# Fitting a nanobody to a helical DUF4376 surface

A tyrosine sits on one helix of the target, a DUF4376 domain-containing protein from Rhizobiaceae, amid a mixture of hydrophobic and charged side chains. A nanobody is modelled against this surface. None of these binders has been made or assayed, so every structure and effect on binding is a prediction.

Target sequence: MDISKLVNSEDLFELNLAGPDTDELVGIRFMIRSAESDAVKRVVRQHSDKFLASRKKKLTASKVEAEYLDKAAASVASWDWGDHNWKGEKPECTFEKAREVLEEAAWIYDQVATASEDRANFTKSLAKGSAKP

Starting nanobody: QVQLVESGGGLVQAGGSLRLSCVVSGSVFSSNPMGWYRQAPGKQRELVAAILSDGSTAYVDSVKGRFTISKDNAKKTVYLQMNSLKPEDTADYFCNLILPRRPVQFVWGQGTQVTVSS

The predicted pose of the binder on its target:
């Protein structure tokens, strides 16, 4: 096995949402990018570049919250709402809609951010490749 | 609980150097934004230097080229090397760490005084 390939940060992780303050799964699935993926790293870099270019160099709670929210939203590649809706519909998985969901539902945000940051979710044995349907 | 303890302040002649240290206790450190702020009497607390989420560093213009922020993850310590000190650098210096709580939490130390005499 080539050890340089043990971790693939571009793999997606299937997150099956638990409800708020419970281990009971609610039937909603998110496909999550690693925090080390190019898409997520690009968003973090954009925030750092904006801060470095600013004249005041003022790091506020709102700017940090915006970065964390954008980072988590960038980690959502797709979703399946199952039998549930968000505000009366099954929304398309866009960056803007993911950002909205994560901003308004802290219990979803916490699970998404944790899943994306957990390197173990993106570490696998190359001898046991992904199953095909 | 996360706690920050600063050290290394004191009285120094203009042109001199000091190195401030900030030891972080608790389970967080490596990717949290950290920085040094200062507050002179009658002024607002202002950023001096920061290490951002991606590890890049930022400085206010008045200290560029004179101050260097760095960290040692093994020791859970952030440093501020202060060279070519000027009387206008006189202030209380505070270490800061940002926790990704909701709402975001800014954690501060108690500060260390730096006095630069002419």
């Amino acid at each position: 096995m080539d050890i340089s390939k043990l971790v693939n940060s571009e793999d997606l992780f299937e997150l099956n949402l638990a409800g708020p303050d419970t281990d009971e799964l609610v039937g909603i699935r998110f496909m999550i990018r690693s925090a080390e993926s190019d898409a997520v790293k690009r968003v973090v870099r954009q925030h750092s570049d904006k801060f470095l270019a600013s004249r005041k160099k003022k790091l506020t709670a709102s700017k940090v919250e915006a970065e964390y929210l954008d980072k988590a939203a960038a980690s959502v590649a797709s979703w399946d709402w199952g039998d549930h809706n968000w505000k009366g519909e099954k929304p398309e998985c866009t960056f803007e809609k993911a950002r909205e969901v994560l901003e308004e539902a802290a219990w979803i945000y916490d699970q998404v951010a944790t899943a994306s940051e957990d390197r173990a979710n993106f570490t696998k044995s190359l001898a046991k490749g992904s199953a095909k349907p | 609980q996360v706690q920050l303890v600063e050290s290394g302040g004191g009285l120094v002649q203009a042109g001199g150097s000091l190195r401030l240290s900030c030891v972080v206790s608790g389970s967080v450190f490596s990717s949290n934004p950290m920085g040094w702020y200062r507050q002179a009497p009658g002024k607002q607390r202002e950023l001096v230097a920061a290490i951002l989420s991606d590890g890049s560093t930022a400085y206010v213009d008045s200290v560029k080229g004179r101050f260097t922020i760095s960290k040692d993850n093994a020791k859970k310590t952030v440093y501020l090397q202060m060279n070519s000190l000027k009387p206008e650098d006189t202030a209380d210096y505070f270490c800061n760490l940002i926790l990704p709580r909701r709402p975001v939490q800014f954690v501060w130390g108690q500060g260390t005084q730096v006095t630069v005499s002419s």

Numbering runs sequentially along each chain, without an antibody scheme. The tyrosine is target Y68, and the nanobody's CDR3 loop meets it with P100 and V104. In CDR2, binder L52 rests against target S48, F51 and L52, while binder S53 and D54 make polar contacts. Each mutant is built on the running best and compared with it.

## CDR2 and the target helices

Q: What happens with S56→R in CDR2?

A: Predicted affinity increases, and the substitution is kept. Serine only grazes target S48 and L52. The longer arginine lies along that leucine and forms a salt bridge with target D49, which probably outweighs having the positive target R45 nearby.

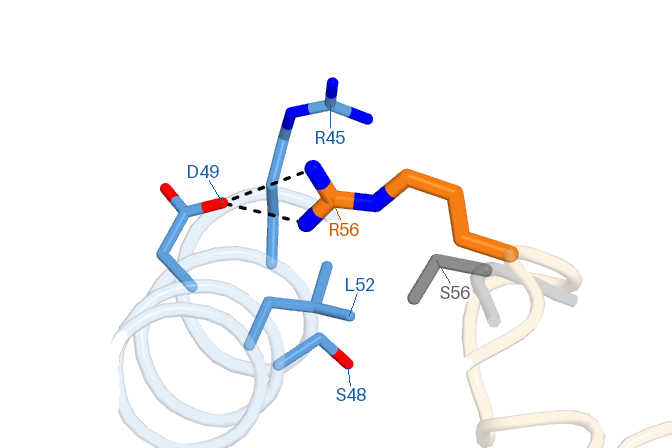
S56→R, with the old side chain gray, the new one orange, and target R45, S48, D49 and L52 blue. These views use one predicted model apiece and draw its polar contacts as dashes; only those that persist from model to model count as bonds in the text.

Q: How does N32→V/I98→W, spanning CDR1 and CDR3, fare?

A: It is predicted to improve binding and becomes the running best. Binder N32 has no steady partner, whereas valine touches target Y68. Tryptophan keeps the isoleucine's contacts with target V64 and Y68 and extends to T60 and A61. Added hydrophobic contact may explain the gain, though neither substitution is isolated.

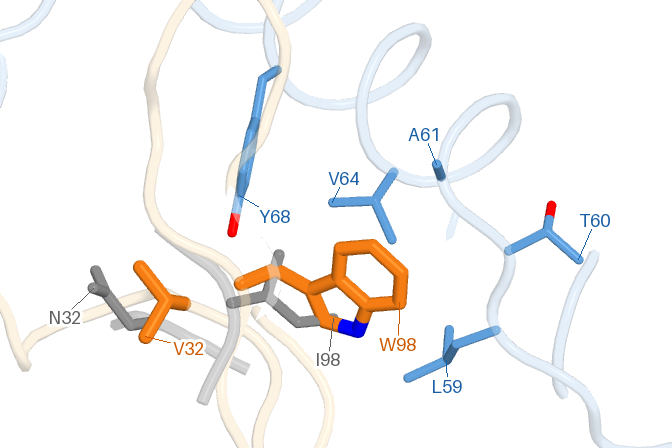
N32→V/I98→W with target L59, T60, A61, V64 and Y68.

Q: What about D54→L/T57→A in CDR2?

A: Predicted affinity decreases. Leucine reaches target V44 and R45 but cannot make the aspartate's hydrogen bond to target S48. Binder position 57 only brushes target L52 either way, so the lost bond is a plausible cause.

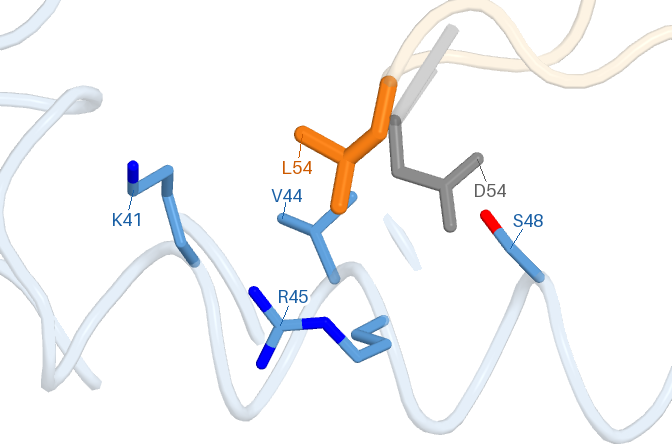
D54→L beside target K41, V44, R45 and S48.

Q: How does R56→Y compare?

A: It is predicted to impair binding, so arginine stays. Tyrosine still touches target L52 and replaces the like-charge encounter with target R45 by a hydrogen bond. However, the salt bridge to target D49 disappears, as does binder S31's hydrogen bond to target K71. Pairing with D49 seems worth more than relieving the repulsion.

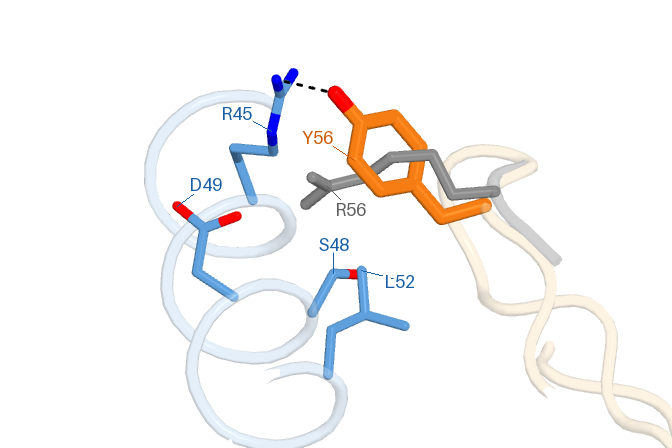
R56→Y with target R45, S48, D49 and L52.

## The hydrophobic contacts of CDR2 and CDR3

Q: What follows from L52→S/W98→V?

A: Predicted affinity decreases sharply. Serine loses the leucine's hold on target F51 and L52 and scarcely reaches S48. Valine retains target V64 and Y68 but gives up T60 and A61. Both side chains shrink, probably leaving hydrophobic surface uncovered, and either could contribute.

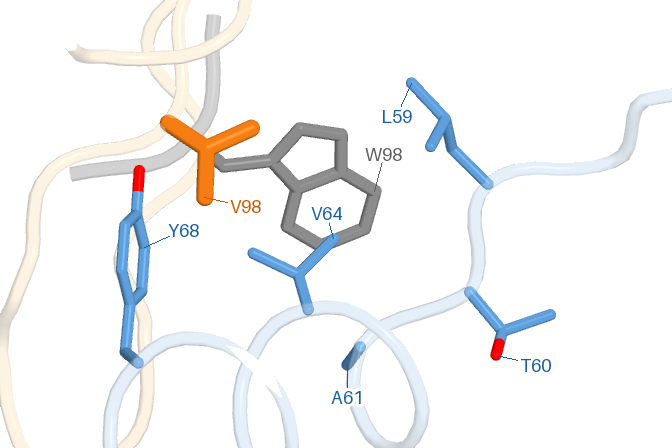
W98→V with target L59, T60, A61, V64 and Y68.

Q: And from L52→D/V104→L?

A: This mutant is predicted to impair binding severely. The complex cannot be modelled reliably, so there are no new contacts to read. In the running best, binder L52 lies beside target F51 and L52, likely a poor place for a charge. Enlarging binder V104, which meets target A61, E65 and Y68, may also matter.

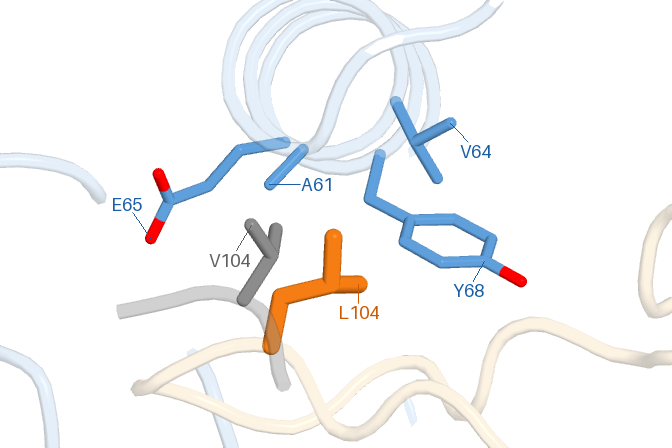
V104→L with target A61, V64, E65 and Y68.

## CDR1 and the neighboring CDR2 turn

Q: What does V32→W do in CDR1?

A: Predicted affinity is essentially unchanged, and valine stays. The indole hydrogen-bonds to target E117, but the valine's contact with target Y68 is lost. The exchange appears to be even.

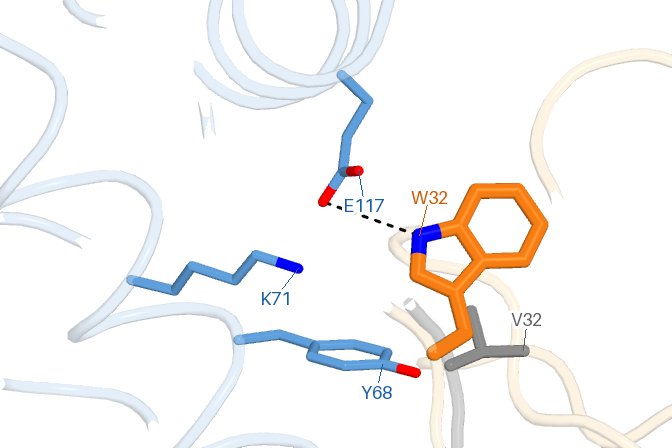
V32→W near target Y68, K71 and E117.

Q: How does S53→Y/D54→L fare in CDR2?

A: Predicted affinity decreases greatly. Tyrosine spreads over target V44, E67, Y68 and K71, hydrogen-bonding to the lysine, while leucine meets target K41 and R45. Yet the hydrogen bonds from binder S53 to target E67 and from binder D54 to target S48 vanish. Broader contact apparently cannot replace those small, well-placed polar groups.

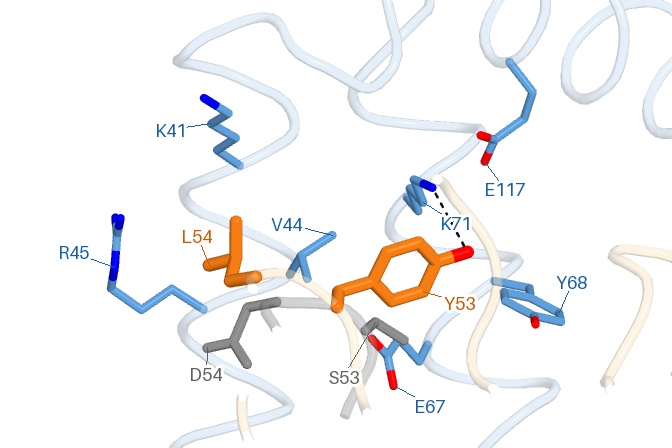
S53→Y/D54→L with target K41, V44, R45, E67, Y68 and K71.

Q: What is the effect of L52→Q alone?

A: It is predicted to impair binding severely. Glutamine leaves target S48, F51 and L52 for L59, and binder S31, S53 and D54 lose hydrogen bonds. This single substitution suggests that the leucine both covers a hydrophobic patch and holds the surrounding polar contacts in register.

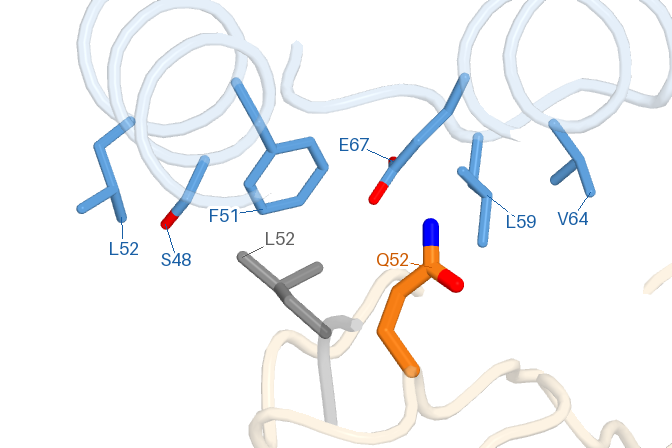
Binder L52→Q among target S48, F51, L52 and L59.

## The loops around target E67 and Y68

Q: What happens with P33→K/R56→Q/W98→K/R102→W?

A: Predicted affinity decreases steeply. Binder K33 gains a salt bridge to target E67, but Q56 and W102 forfeit those to target D49 and E65. Binder K98 loses target T60 and A61, and both lysines lie against the hydrophobic target L59 and V64. Lost ion pairs and awkwardly placed charges could each contribute.

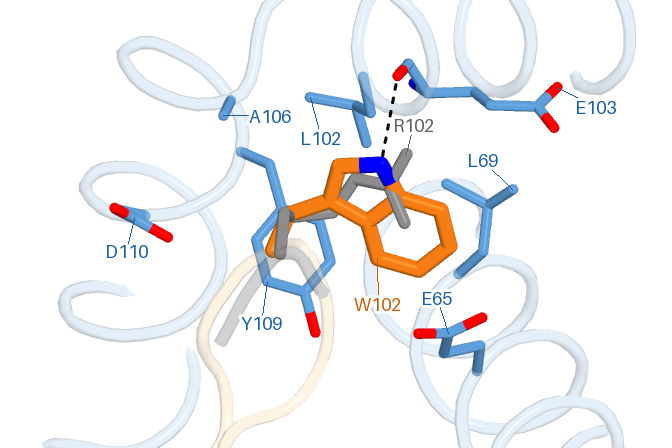
R102→W with target E65, L69, E103, A106 and Y109.

Q: What about S53→R/D54→N?

A: The pair is predicted to impair binding greatly, and no dependable placement of the binder emerges to explain why. The original residues hydrogen-bond to target E67 and S48. Arginine might seem a natural partner for that glutamate, but it may be too long for the serine's space.

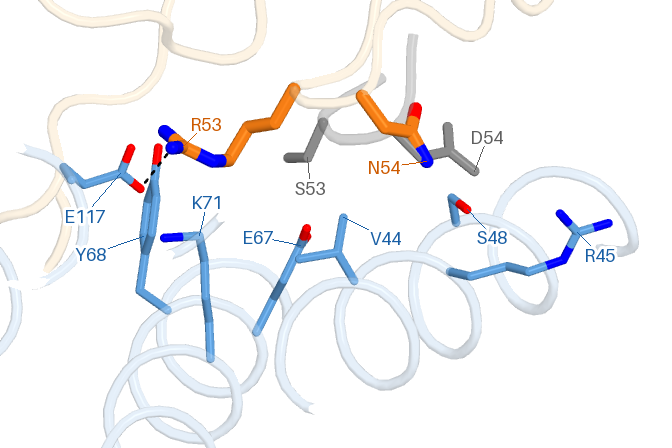
S53→R/D54→N with target R45, S48, E67, Y68 and K71.

Q: How does S30→N/V32→K/P33→A/L99→Y compare?

A: Predicted affinity decreases sharply. Binder K32 forms a salt bridge with target E117 and A33 makes a backbone hydrogen bond to target Y68, but neither nestles against that tyrosine as its predecessor does. Binder positions 30 and 99 remain marginal. The nanobody shifts, and its L52 leaves target S48 and F51, which may account for much of the loss.

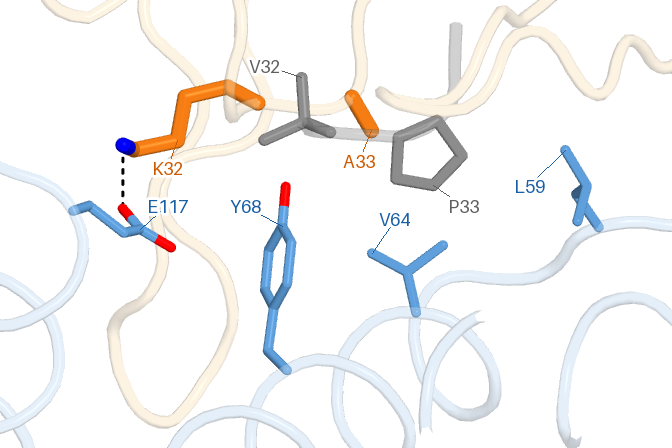
V32→K/P33→A with target L59, V64, Y68 and E117.

Q: What does W98→I/V104→P do in CDR3?

A: Predicted binding holds about level, and the running best stands. Isoleucine gives up target T60 and A61 but keeps V64 and Y68. Proline trades target A61 for V64, while binder F106 picks up A61. The loop seems to cover much the same surface by other means.

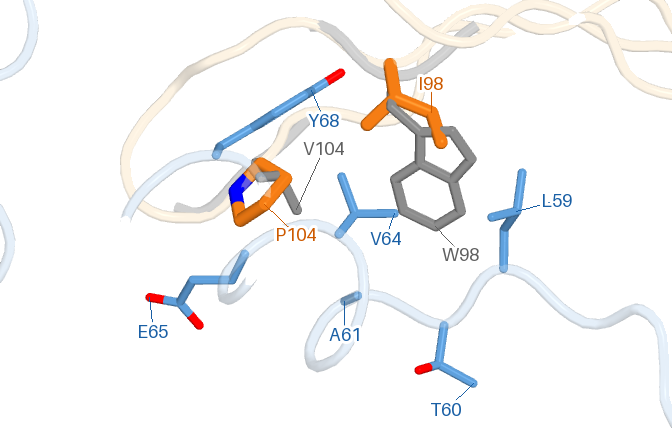
W98→I/V104→P with target T60, A61, V64, E65 and Y68.

Q: And S53→H/L99→P?

A: This mutant is predicted to impair binding severely. Histidine exchanges the serine's hydrogen bond to target E67 for bonds to target Y68. Binder L99 hardly meets the target, whereas proline contacts its A61, V64 and E65. The nanobody shifts again, drawing its L52 off target S48 and F51, so the new contacts probably cost more valuable ones.

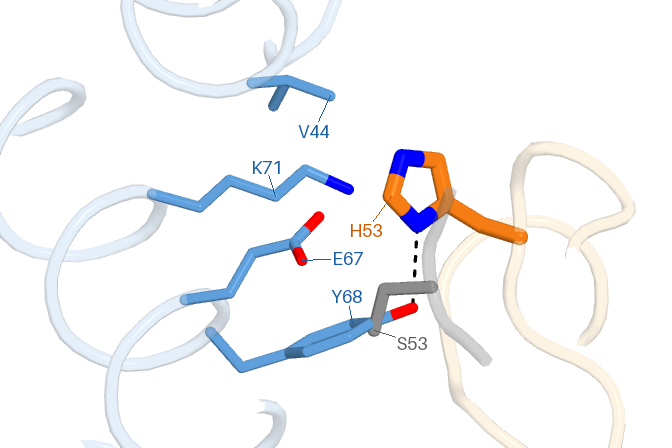
S53→H, with the old binder laid onto the new pose, near target V44, E67, Y68 and K71.

## CDR1 and CDR3 along target V64 and Y68

Q: What comes of S30→G/P33→L in CDR1?

A: Predicted affinity increases, and both substitutions carry forward. Proline touches only target Y68, while leucine spans V64 and Y68 and adds a backbone hydrogen bond to the tyrosine. Binder A58 also regains target F51. Glycine merely loses a glancing contact with target E117, so leucine is the likelier contributor, though a change in loop flexibility could help.

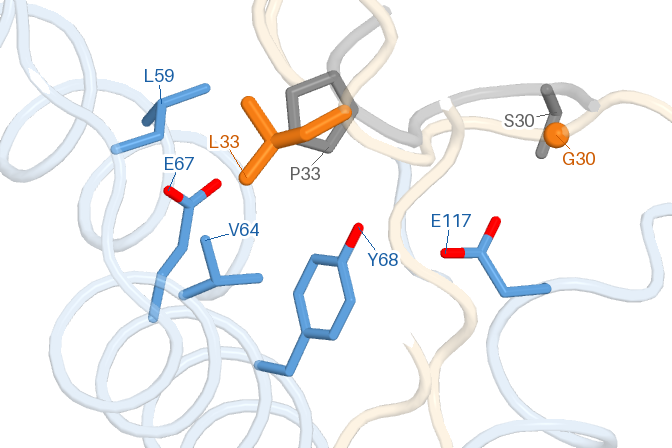
S30→G/P33→L with target L59, V64, E67, Y68 and E117.

Q: How does W98→I/R101→G/V104→P/F106→W fare in CDR3?

A: It is predicted to improve binding and becomes the running best. Binder I98 and P104 sit against target V64 and Y68, as in the earlier mutant with that pair. Binder F106 has no steady partner, but tryptophan reaches target T60 and V64. Binder position 101 stays peripheral, near target Y109. Since the pair alone makes little difference, W106 or G101 may supply the gain, although CDR1 now differs too.

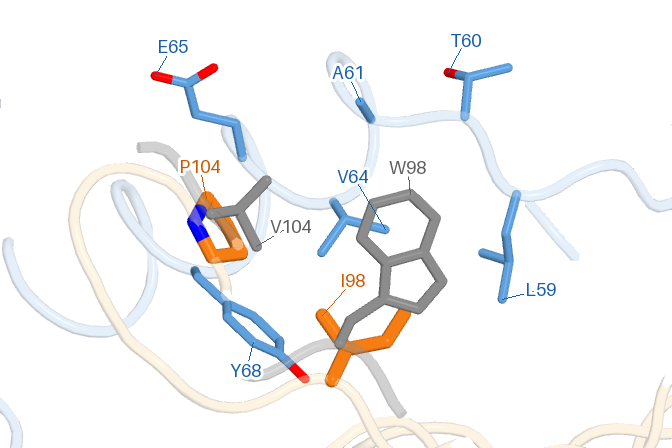
W98→I/V104→P beside target L59, T60, A61, V64, E65 and Y68.

Q: What does P100→L do?

A: Predicted affinity stays about the same, and proline is retained. Leucine keeps target Y68 and swaps target Y109 for E117, apparently a trade of similar value.

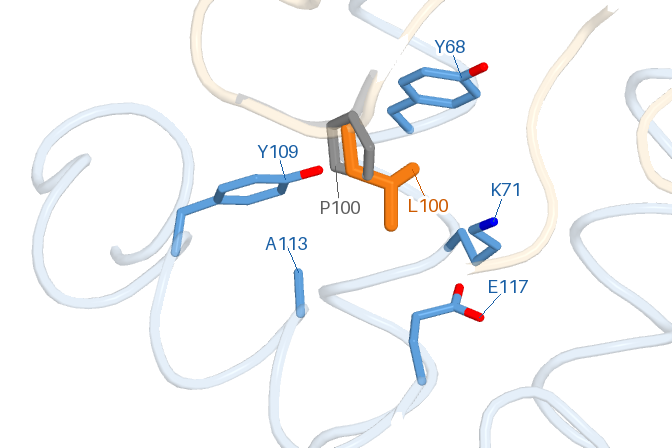
P100→L with target Y68, K71, Y109, A113 and E117.

## The whole interface

The best design overall carries S30→G/N32→V/P33→L/S56→R/R101→G/V104→P/F106→W, with position 98 back at isoleucine. Its predicted affinity is far higher than the starting nanobody's, and its interface is modelled with confidence.

Final nanobody: QVQLVESGGGLVQAGGSLRLSCVVSGSVFGSVLMGWYRQAPGKQRELVAAILSDGRTAYVDSVKGRFTISKDNAKKTVYLQMNSLKPEDTADYFCNLILPGRPPQWVWGQGTQVTVSS

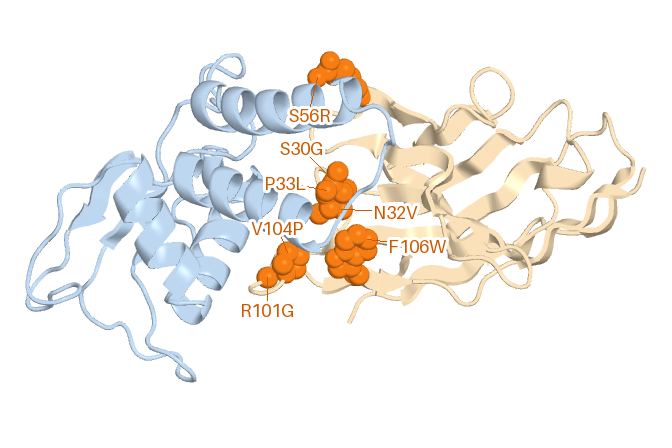
The final complex, with the target pale blue, the binder pale orange and side chains that differ from the start as orange spheres.

The predictions favor hydrophobic cover over target V64 and Y68, supplied here by binder L33, I98, P100, P104 and W106. This region allows alternatives, including tryptophan at 98 paired with valine at 104, or leucine at 100.

CDR2 appears stricter. The models prefer leucine at binder position 52 against target F51 and L52, and small polar residues at 53 and 54 that hydrogen-bond to target E67 and S48. Around these, they favor binder R56 paired with target D49, and the best design retains binder R102 against target E65 and binder S31 bonded to target K71 and E117.

The predictions argue against polar or charged residues at binder position 52. They also disfavor the combinations that put bulk at 53, remove the aspartate at 54 or bring lysines against target V64, even when these add contacts elsewhere.